Side-chain changes at the interface of a nanobody and a DUF2116 family protein

The target was a DUF2116 family Zn-ribbon domain-containing protein from Bacteroidota, with the sequence: MILKTNDMIHEDCMQCGARLLGRSDKKFCDDGCRNSYHNKRNSNASRVARPVHRNLRLNYTVLSEMIDSGHDQAVLEELTLYGFTEEYHTSSYVNDEGNLVKNVYDVQYRIVKKGRIQFRRISGKRKD

The starting nanobody had the sequence: EVQLVESGGGLVQPGGSLRLSCAASGFIFRQYFMAWFRQAPGKEREFVAESRLFGKVKYGASVVGRFTMSRDDSKNTVYLQMNSLRAEDTAVYYCAALEYTYGDGEYAYWGQGTLVTVSS

Folding the sequences together gives this model.
């Protein structure tokens, strides 16, 4: 029984173009061709993106741990000791009061007066 | 270079108490979850406790209620207070560190271990 792993069936190596022998779900000649193909897809954009993804995850973890401990605010400077970096967020908007509000995935935060940060978990899925 | 150095292991009678320490260096301590694991001869490594952020600690089922983990960020040190010790607690105890991110469950750094023997 031949299994298909995605929407395409490949008869030629996706990296070098050589005719593939063996299973019909085979995509590469060997590990070398597979690794080369995937390394090419790990482009400069991926290299640039990795630090951003790490900082987003760190921010999310720090705020999530605070929320899970029953807190909804903190001194911003204190959170930076744990790796929080204000500039890393997934979205932002200005609310009806004119305040900049930022989101890291399902956690919302904003900087308030006296160097404090307020945060909460956004419940439910965004509908629109 | 990263170092985790456990201390405080030794011989203790059943029902006794012992306090382990782990001094950390070479990374930003506040940015890591810290944990204790143990391994008895011929057995798989067992989770003991994990100090997360802001005072939260998770415990393994076999030690909950008897062991207390604490963390001092100012000294880059974690502790394990072990009370009501039993022969089955005999093991090499390891300190471990995990950079906290969602989706990454592997501890990156490990200490050399400190032996705890519970024997009458």
């Amino acid at each position: 029984m031949i299994l298909k792993t995605n929407d395409m069936i490949h008869e030629d190596c996706m990296q070098c173009g050589a005719r593939l022998l063996g299973r019909s779900d085979k995509k590469f000649c060997d590990d070398g061709c597979r690794n080369s193909y995937h390394n090419k897809r790990n482009s400069n954009a991926s290299r640039v993106a990795r630090p951003v993804h790490r900082n987003l995850r760190l921010n999310y973890t720090v705020l999530s741990e605070m929320i899970d401990s029953g807190h909804d605010q903190a001194v911003l400077e204190e959170l930076t000791l744990y790796g929080f970096t204000e500039e890393y967020h997934t979205s932002s908007y200005v609310n009806d009061e004119g305040n900049l509000v930022k989101n890291v995935y399902d956690v919302q935060y904003r900087i308030v007066k006296k160097g404090r940060i307020q945060f909460r978990r956004i419940s439910g899925k965004r509908k629109d | 270079e990263v170092q985790l150095v456990e201390s405080g292991g030794g011989l203790v009678q059943p029902g006794g108490s012992l306090r382990l320490s782990c001094a950390a260096s070479g990374f930003i301590f506040r940015q890591y979850f810290m944990a204790w694991f143990r391994q008895a001869p011929g057995k798989e490594r067992e989770f003991v406790a994990e100090s997360r952020l802001f005072g939260k600690v998770k415990y393994g089922a076999s030690v909950v209620g008897r062991f207390t983990m604490s963390r001092d960020d100012s000294k880059n040190t974690v502790y394990l207070q072990m009370n009501s010790l039993r022969a089955e607690d005999t093991a090499v105890y390891y300190c471990a560190a995990l950079e906290y991110t969602y989706g990454d469950g592997e501890y990156a750094y490990w200490g050399q271990g400190t032996l705890v023997t519970v024997s009458s």

The site was largely helical. Target residues R54 and R57 supplied positive charge and E65 negative charge, while L58, V62, M66, L81 and Y82 offered nonpolar surface. All three CDR loops of the binder reached it. Residues are numbered sequentially along each chain, not by an antibody scheme. Every structure and binding outcome described here was computed, not measured. Each mutant was made from, and compared with, the best design so far, termed the template.

The first mutant carried T101→F in CDR3, where the threonine had rested against target R57. Relative to the template, it was predicted to bind about equally well. The phenylalanine also reached target R54 and L58, but the pose shifted and binder Y100 lost target V62, possibly cancelling any gain. The change was not kept.

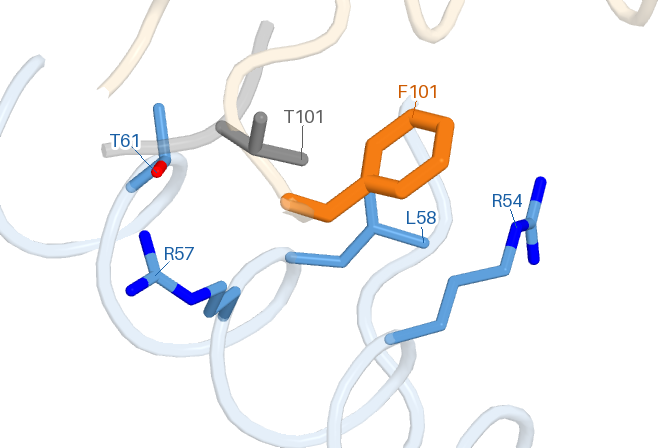
T101→F beside target R54, R57, L58 and T61, with the old side chain gray, the new one orange and target residues blue. Each close-up shows one of several predicted models, with close polar atoms joined by dashes; the description keeps to bonds found in a majority of the models.

L53→W and F54→G were made together in CDR2. The leucine had contacted target V62 and E65, and the phenylalanine target E65, M66 and Y82. As a result of the pair, predicted affinity decreased, and the template stood. The mutant could not be placed reliably, so crowding by tryptophan and loss of the phenyl ring remained conjectural causes.

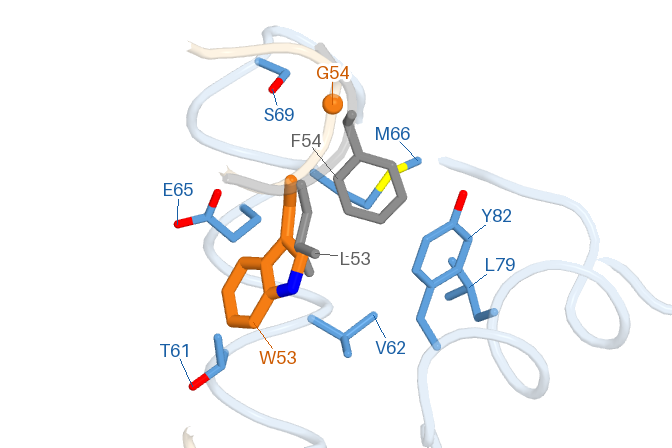
L53→W and F54→G, laid onto the template's pose, near target V62, E65, M66 and Y82.

R52→K altered a CDR2 arginine that lay against target E65 and formed a salt bridge with it. In the model, this mutant bound about as tightly as the template, and it was not adopted. Lysine still touched E65 without the bridge, while binder F33 gained target T61 and binder L53 gained target Y82. The retained positive charge and extra packing may have compensated.

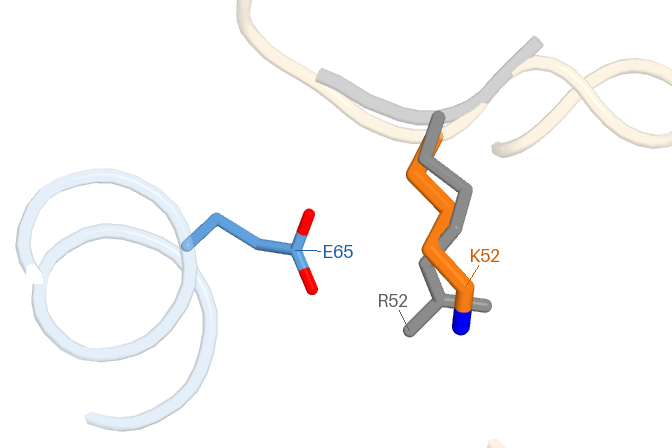
R52→K beside target E65.

K56→R replaced a CDR2 lysine that only grazed target D68 and S69. The change was predicted to stabilize the complex, and the mutant became the template. Arginine settled against both residues and formed a salt bridge with target E65. Since the charge was unchanged, the benefit probably came from the reach and broad hydrogen-bonding surface of the guanidinium group.

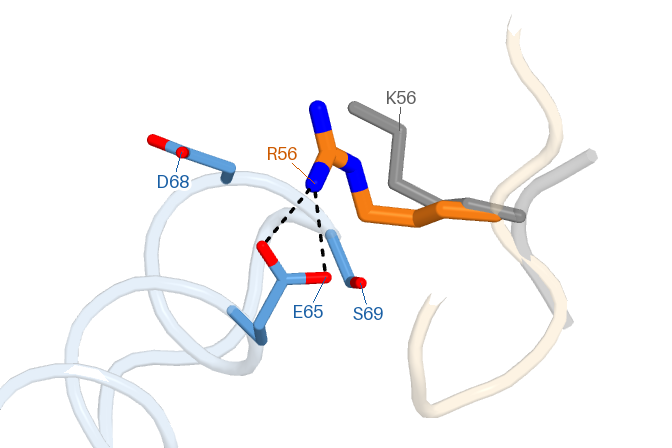
K56→R with target E65, D68 and S69.

T101→S and G103→D were combined in CDR3. The threonine had touched target R57, whereas the glycine had no consistent partner. The computed result was improved binding, and both changes were carried forward. S101 hydrogen-bonded to target R54, made a backbone hydrogen bond with R57 and touched L58, while D103 lay against target R57. A small polar residue and an acid plausibly suited this basic patch, although their contributions could not be separated.

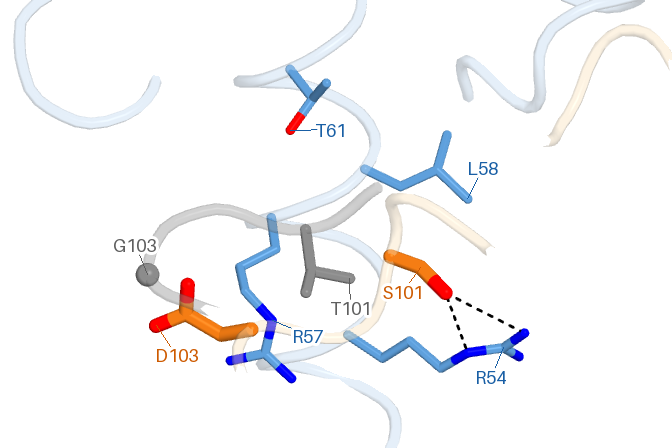
T101→S and G103→D with target R54, R57, L58 and T61.

R52→G and D103→E altered the binder's salt-bridge partner for target E65 and the aspartate resting on target R57. Compared with the template, the mutant was predicted to bind worse and was discarded. Both new residues scarcely reached those partners, the pose moved, and binder R56 lost its own bridge to E65. Weaker pairing with that glutamate was a likely cause, which a new hydrogen bond from binder D73 to target Y82 evidently did not offset.

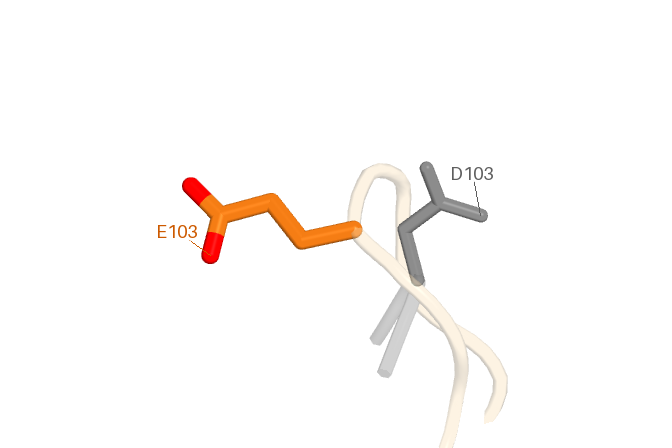
D103→E, with the template laid onto the mutant's pose and no target residue near enough to be drawn.

Y100→S and S101→A both shortened CDR3 side chains. The tyrosine had contacted target T61 and V62 and hydrogen-bonded to the backbone of Y82, and the serine had engaged target R54, R57 and L58. With these changes, modelled affinity increased, making this mutant the template. S100 made a backbone hydrogen bond with target T61, and A101 lay against target R57 and L58. Binder F54 gained target L79 and binder Y102 gained target R57, which binder D103 no longer touched. The smaller pair may have let neighboring aromatic residues seat more closely.

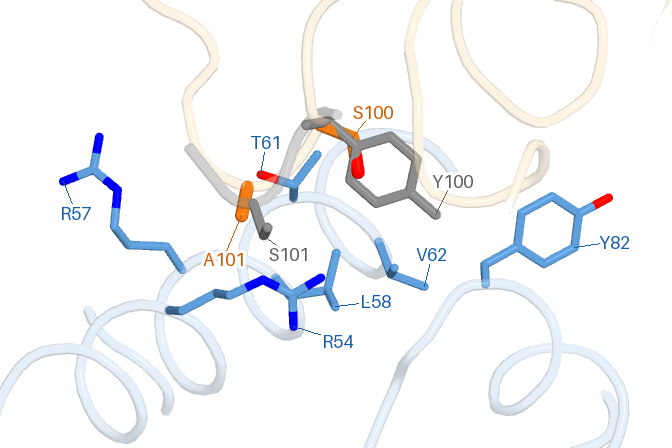
Y100→S and S101→A with target R54, R57, L58, T61, V62 and Y82.

Q31→I in CDR1 was paired with S100→T. The glutamine had hydrogen-bonded to target R54 and touched Y82 and G83, while the serine had made its backbone bond with target T61. This mutant was expected to bind less tightly than the template and was set aside. T100 preserved the bond, but I31 retained only target Y82, and binder F54 lost target L79. Isoleucine cannot replace an amide's hydrogen bond, although the added bulk at position 100 could also have mattered.

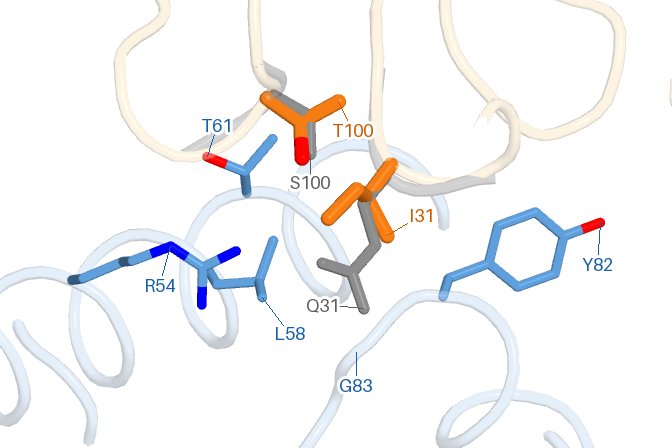
Q31→I and S100→T with target R54, L58, T61, Y82 and G83.

Q31→R replaced the same glutamine, alongside A101→S at the alanine touching target R57 and L58. The pair was predicted to destabilize the complex and was not retained. R31 kept target Y82 and G83 but not the hydrogen bond to R54, whose charge it shared. S101 added a backbone bond with target R57, yet binder F33 lost target E65 and binder Y102 lost target R54. Reduced contact with that arginine offered a plausible explanation.

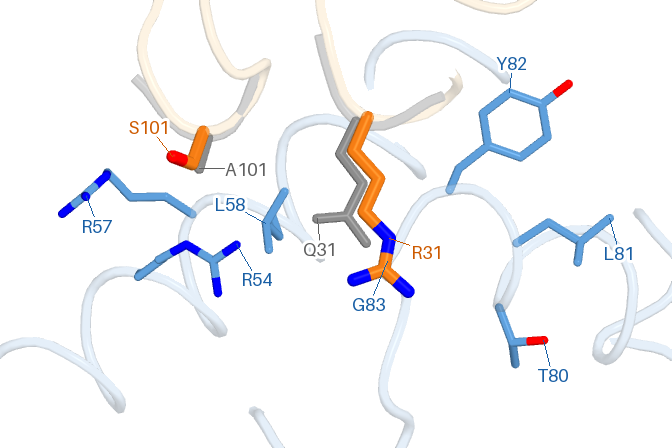
Q31→R and A101→S with target R54, R57, L58, Y82 and G83.

R52→I put a branched hydrocarbon in place of the arginine bridging to target E65. The prediction was much poorer binding, leaving the template in place. Isoleucine still touched E65, but binder F33 lost that residue, and binder L53 lost both its backbone bond with E65 and its contact with target Y82. A salt bridge appeared between binder D104 and target R57. As lysine had earlier been tolerated without a bridge, a long, positive side chain seemed to be the requirement at position 52.

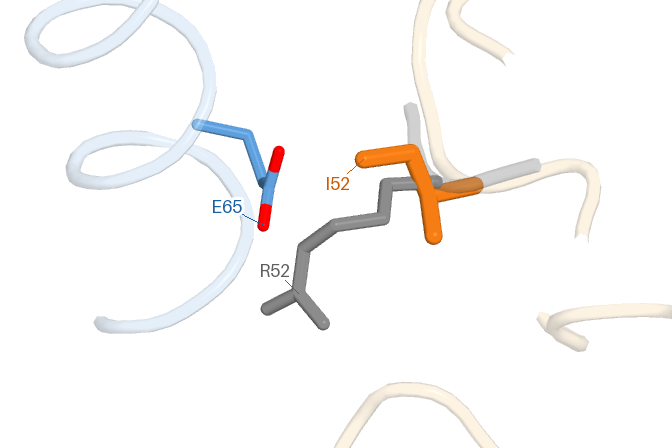
R52→I beside target E65.

L53→M and F54→N altered the nonpolar pair in CDR2. The leucine had contacted target V62, E65 and Y82, with a backbone bond to E65, and the phenylalanine had covered those residues plus M66 and L79. Against the template, the mutant was predicted to bind worse and was dropped. M53 kept the packing without the bond, whereas N54 left the nonpolar patch and hydrogen-bonded to target H71. Binder R56 lost target D68 and S69, and binder D103 approached the like-charged target E65. A small amide was probably a poor cover for this hydrophobic surface.

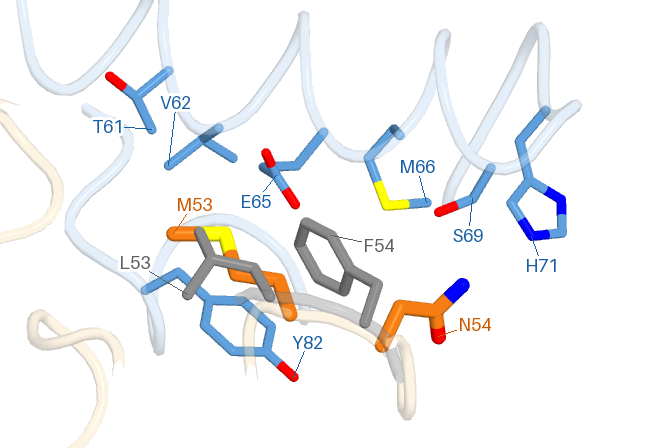
L53→M and F54→N with target V62, E65, M66, H71 and Y82.

R52→E reversed the charge facing target E65, while Y102→W enlarged a CDR3 ring lying against target R54 and R57. Predicted affinity fell sharply as a result, and neither change was kept. Tryptophan retained both arginine contacts, but E52 set an acid beside target E65, and binder R56 lost its bridge there. Repulsion was the likelier cause, despite a new salt bridge between binder D103 and target R57.

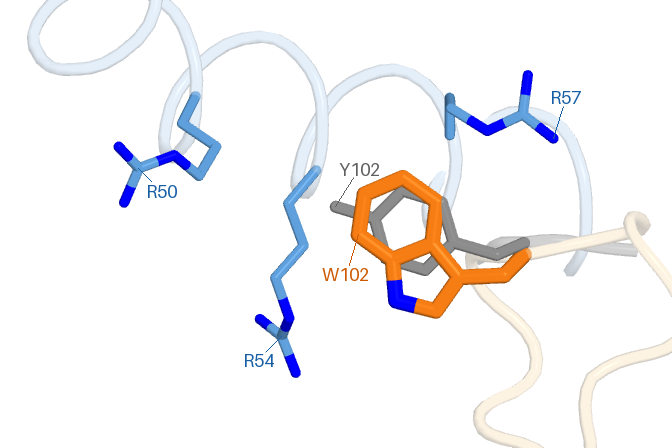
Y102→W with target R50, R54 and R57.

R30→M in CDR1 accompanied S100→D. The arginine had rested on target L81 and Y82, and the serine had made a backbone bond with target T61. In the model, this mutant bound far less tightly than the template, which was retained. M30 kept only Y82, and binder Y102 lost target R57. D100, however, formed a salt bridge and a backbone bond with R57 and hydrogen-bonded to T61. The contacts did not readily explain so large a decline.

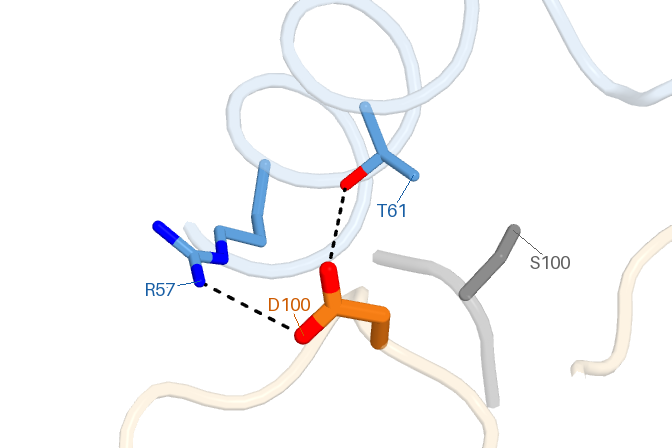
S100→D with target R57 and T61, the template being laid onto the mutant's pose.

A101→S and Y102→P changed the alanine on target R57 and L58 and the tyrosine on target R54 and R57. Their computed effect was a less stable complex, and they were discarded. S101 kept the alanine's contacts and added a backbone bond with R57, and binder D103 bridged to that arginine, but proline only brushed it. Loss of an aromatic face against the target's arginines, or a stiffened loop, may have been responsible.

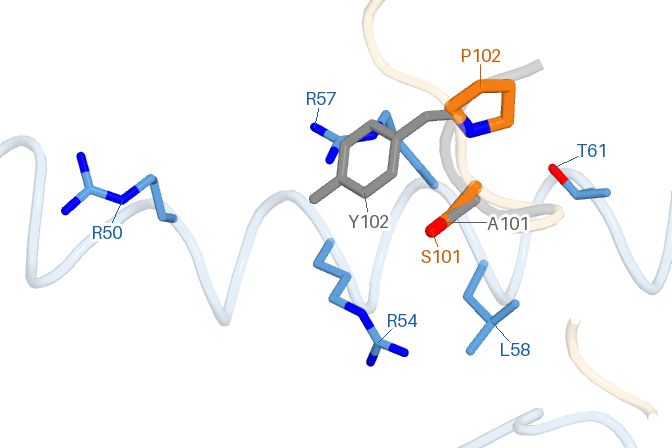
A101→S and Y102→P with target R54, R57, L58 and T61.

F54→M was combined with R56→K. The phenylalanine had covered target V62, E65, M66, L79 and Y82, and the arginine had bridged to target E65 and touched D68 and S69. The modelled outcome was poorer binding, so the template stood. Methionine retained only M66 and Y82, and lysine found no stable partner. This agreed with the earlier preference for arginine at position 56, although the reduced packing may also have contributed.

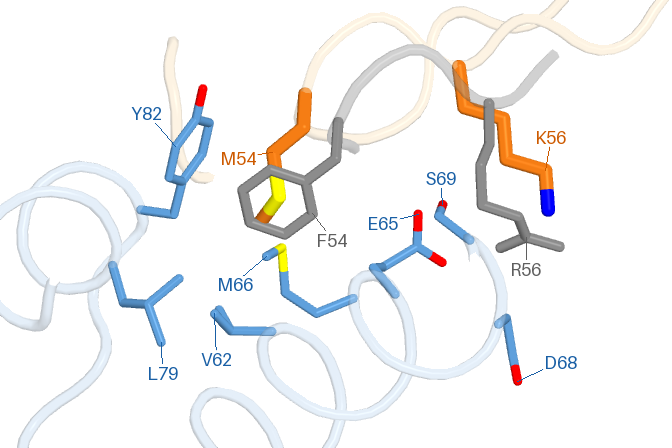
F54→M and R56→K with target V62, E65, M66, D68, S69, L79 and Y82.

F33→R in CDR1 and A101→D introduced charges where the binder had touched target E65 and target R57 and L58, respectively. The mutant was predicted to bind far worse than the template and was not kept. No dependable pose emerged, so the cause was unresolved, but charges complementary on paper evidently did not suffice.

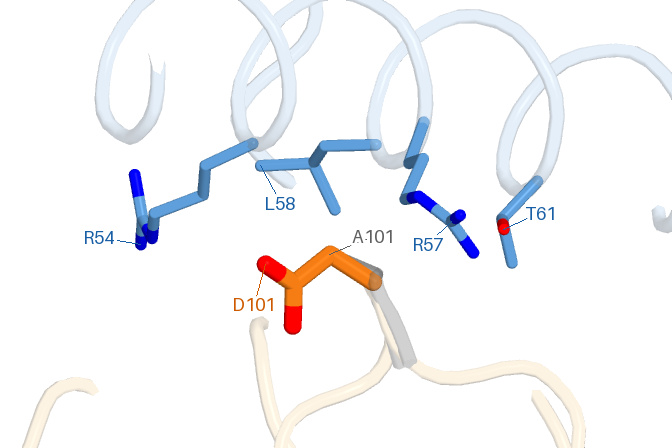
A101→D with target R54, R57, L58 and T61.

The best design overall carried K56→R, Y100→S, T101→A and G103→D. It was predicted to bind far better than the starting nanobody, with moderate confidence in the modelled interface. Its sequence was: EVQLVESGGGLVQPGGSLRLSCAASGFIFRQYFMAWFRQAPGKEREFVAESRLFGRVKYGASVVGRFTMSRDDSKNTVYLQMNSLRAEDTAVYYCAALESAYDDGEYAYWGQGTLVTVSS

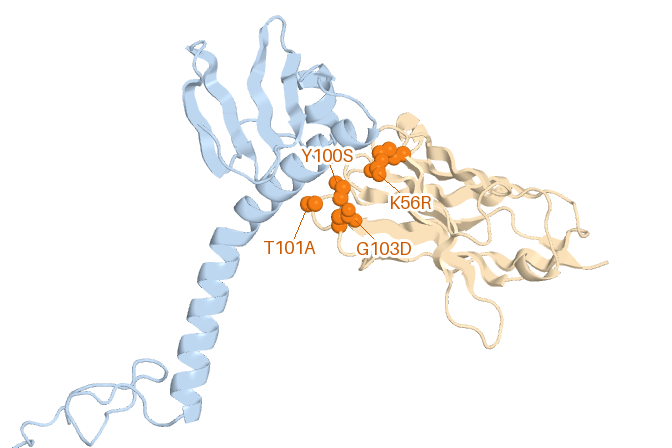
The whole final complex, with the target pale blue, the binder pale orange and side chains differing from the start as orange spheres.

Overall, the predictions favored a binder that met target E65 with long, positive side chains: arginine or lysine at position 52 and arginine at 56. They also favored leucine at 53 and phenylalanine at 54 over the nonpolar surface of target V62, M66, L79 and Y82. In CDR3, the preferred combination was small residues at 100 and 101, beside target T61 and L58, followed by an aromatic ring at 102 against target R54 and R57. Binder Q31 and E99 engaged target R54 by a hydrogen bond and a salt bridge, while binder R30 rested on target L81 and Y82 and binder F33 on target E65. Binder D103 ended without a steady contact.

The predictions argued most directly against a nonpolar residue at position 52. With less certainty, because the changes came in pairs, they disfavored glycine or an acid there, replacing Q31 or F54, proline at 102, and aspartate at 100 or 101. New salt bridges to target R57 appeared only in mutants predicted to bind worse, so they were no substitute for preserving the packing and the positive charge around target E65.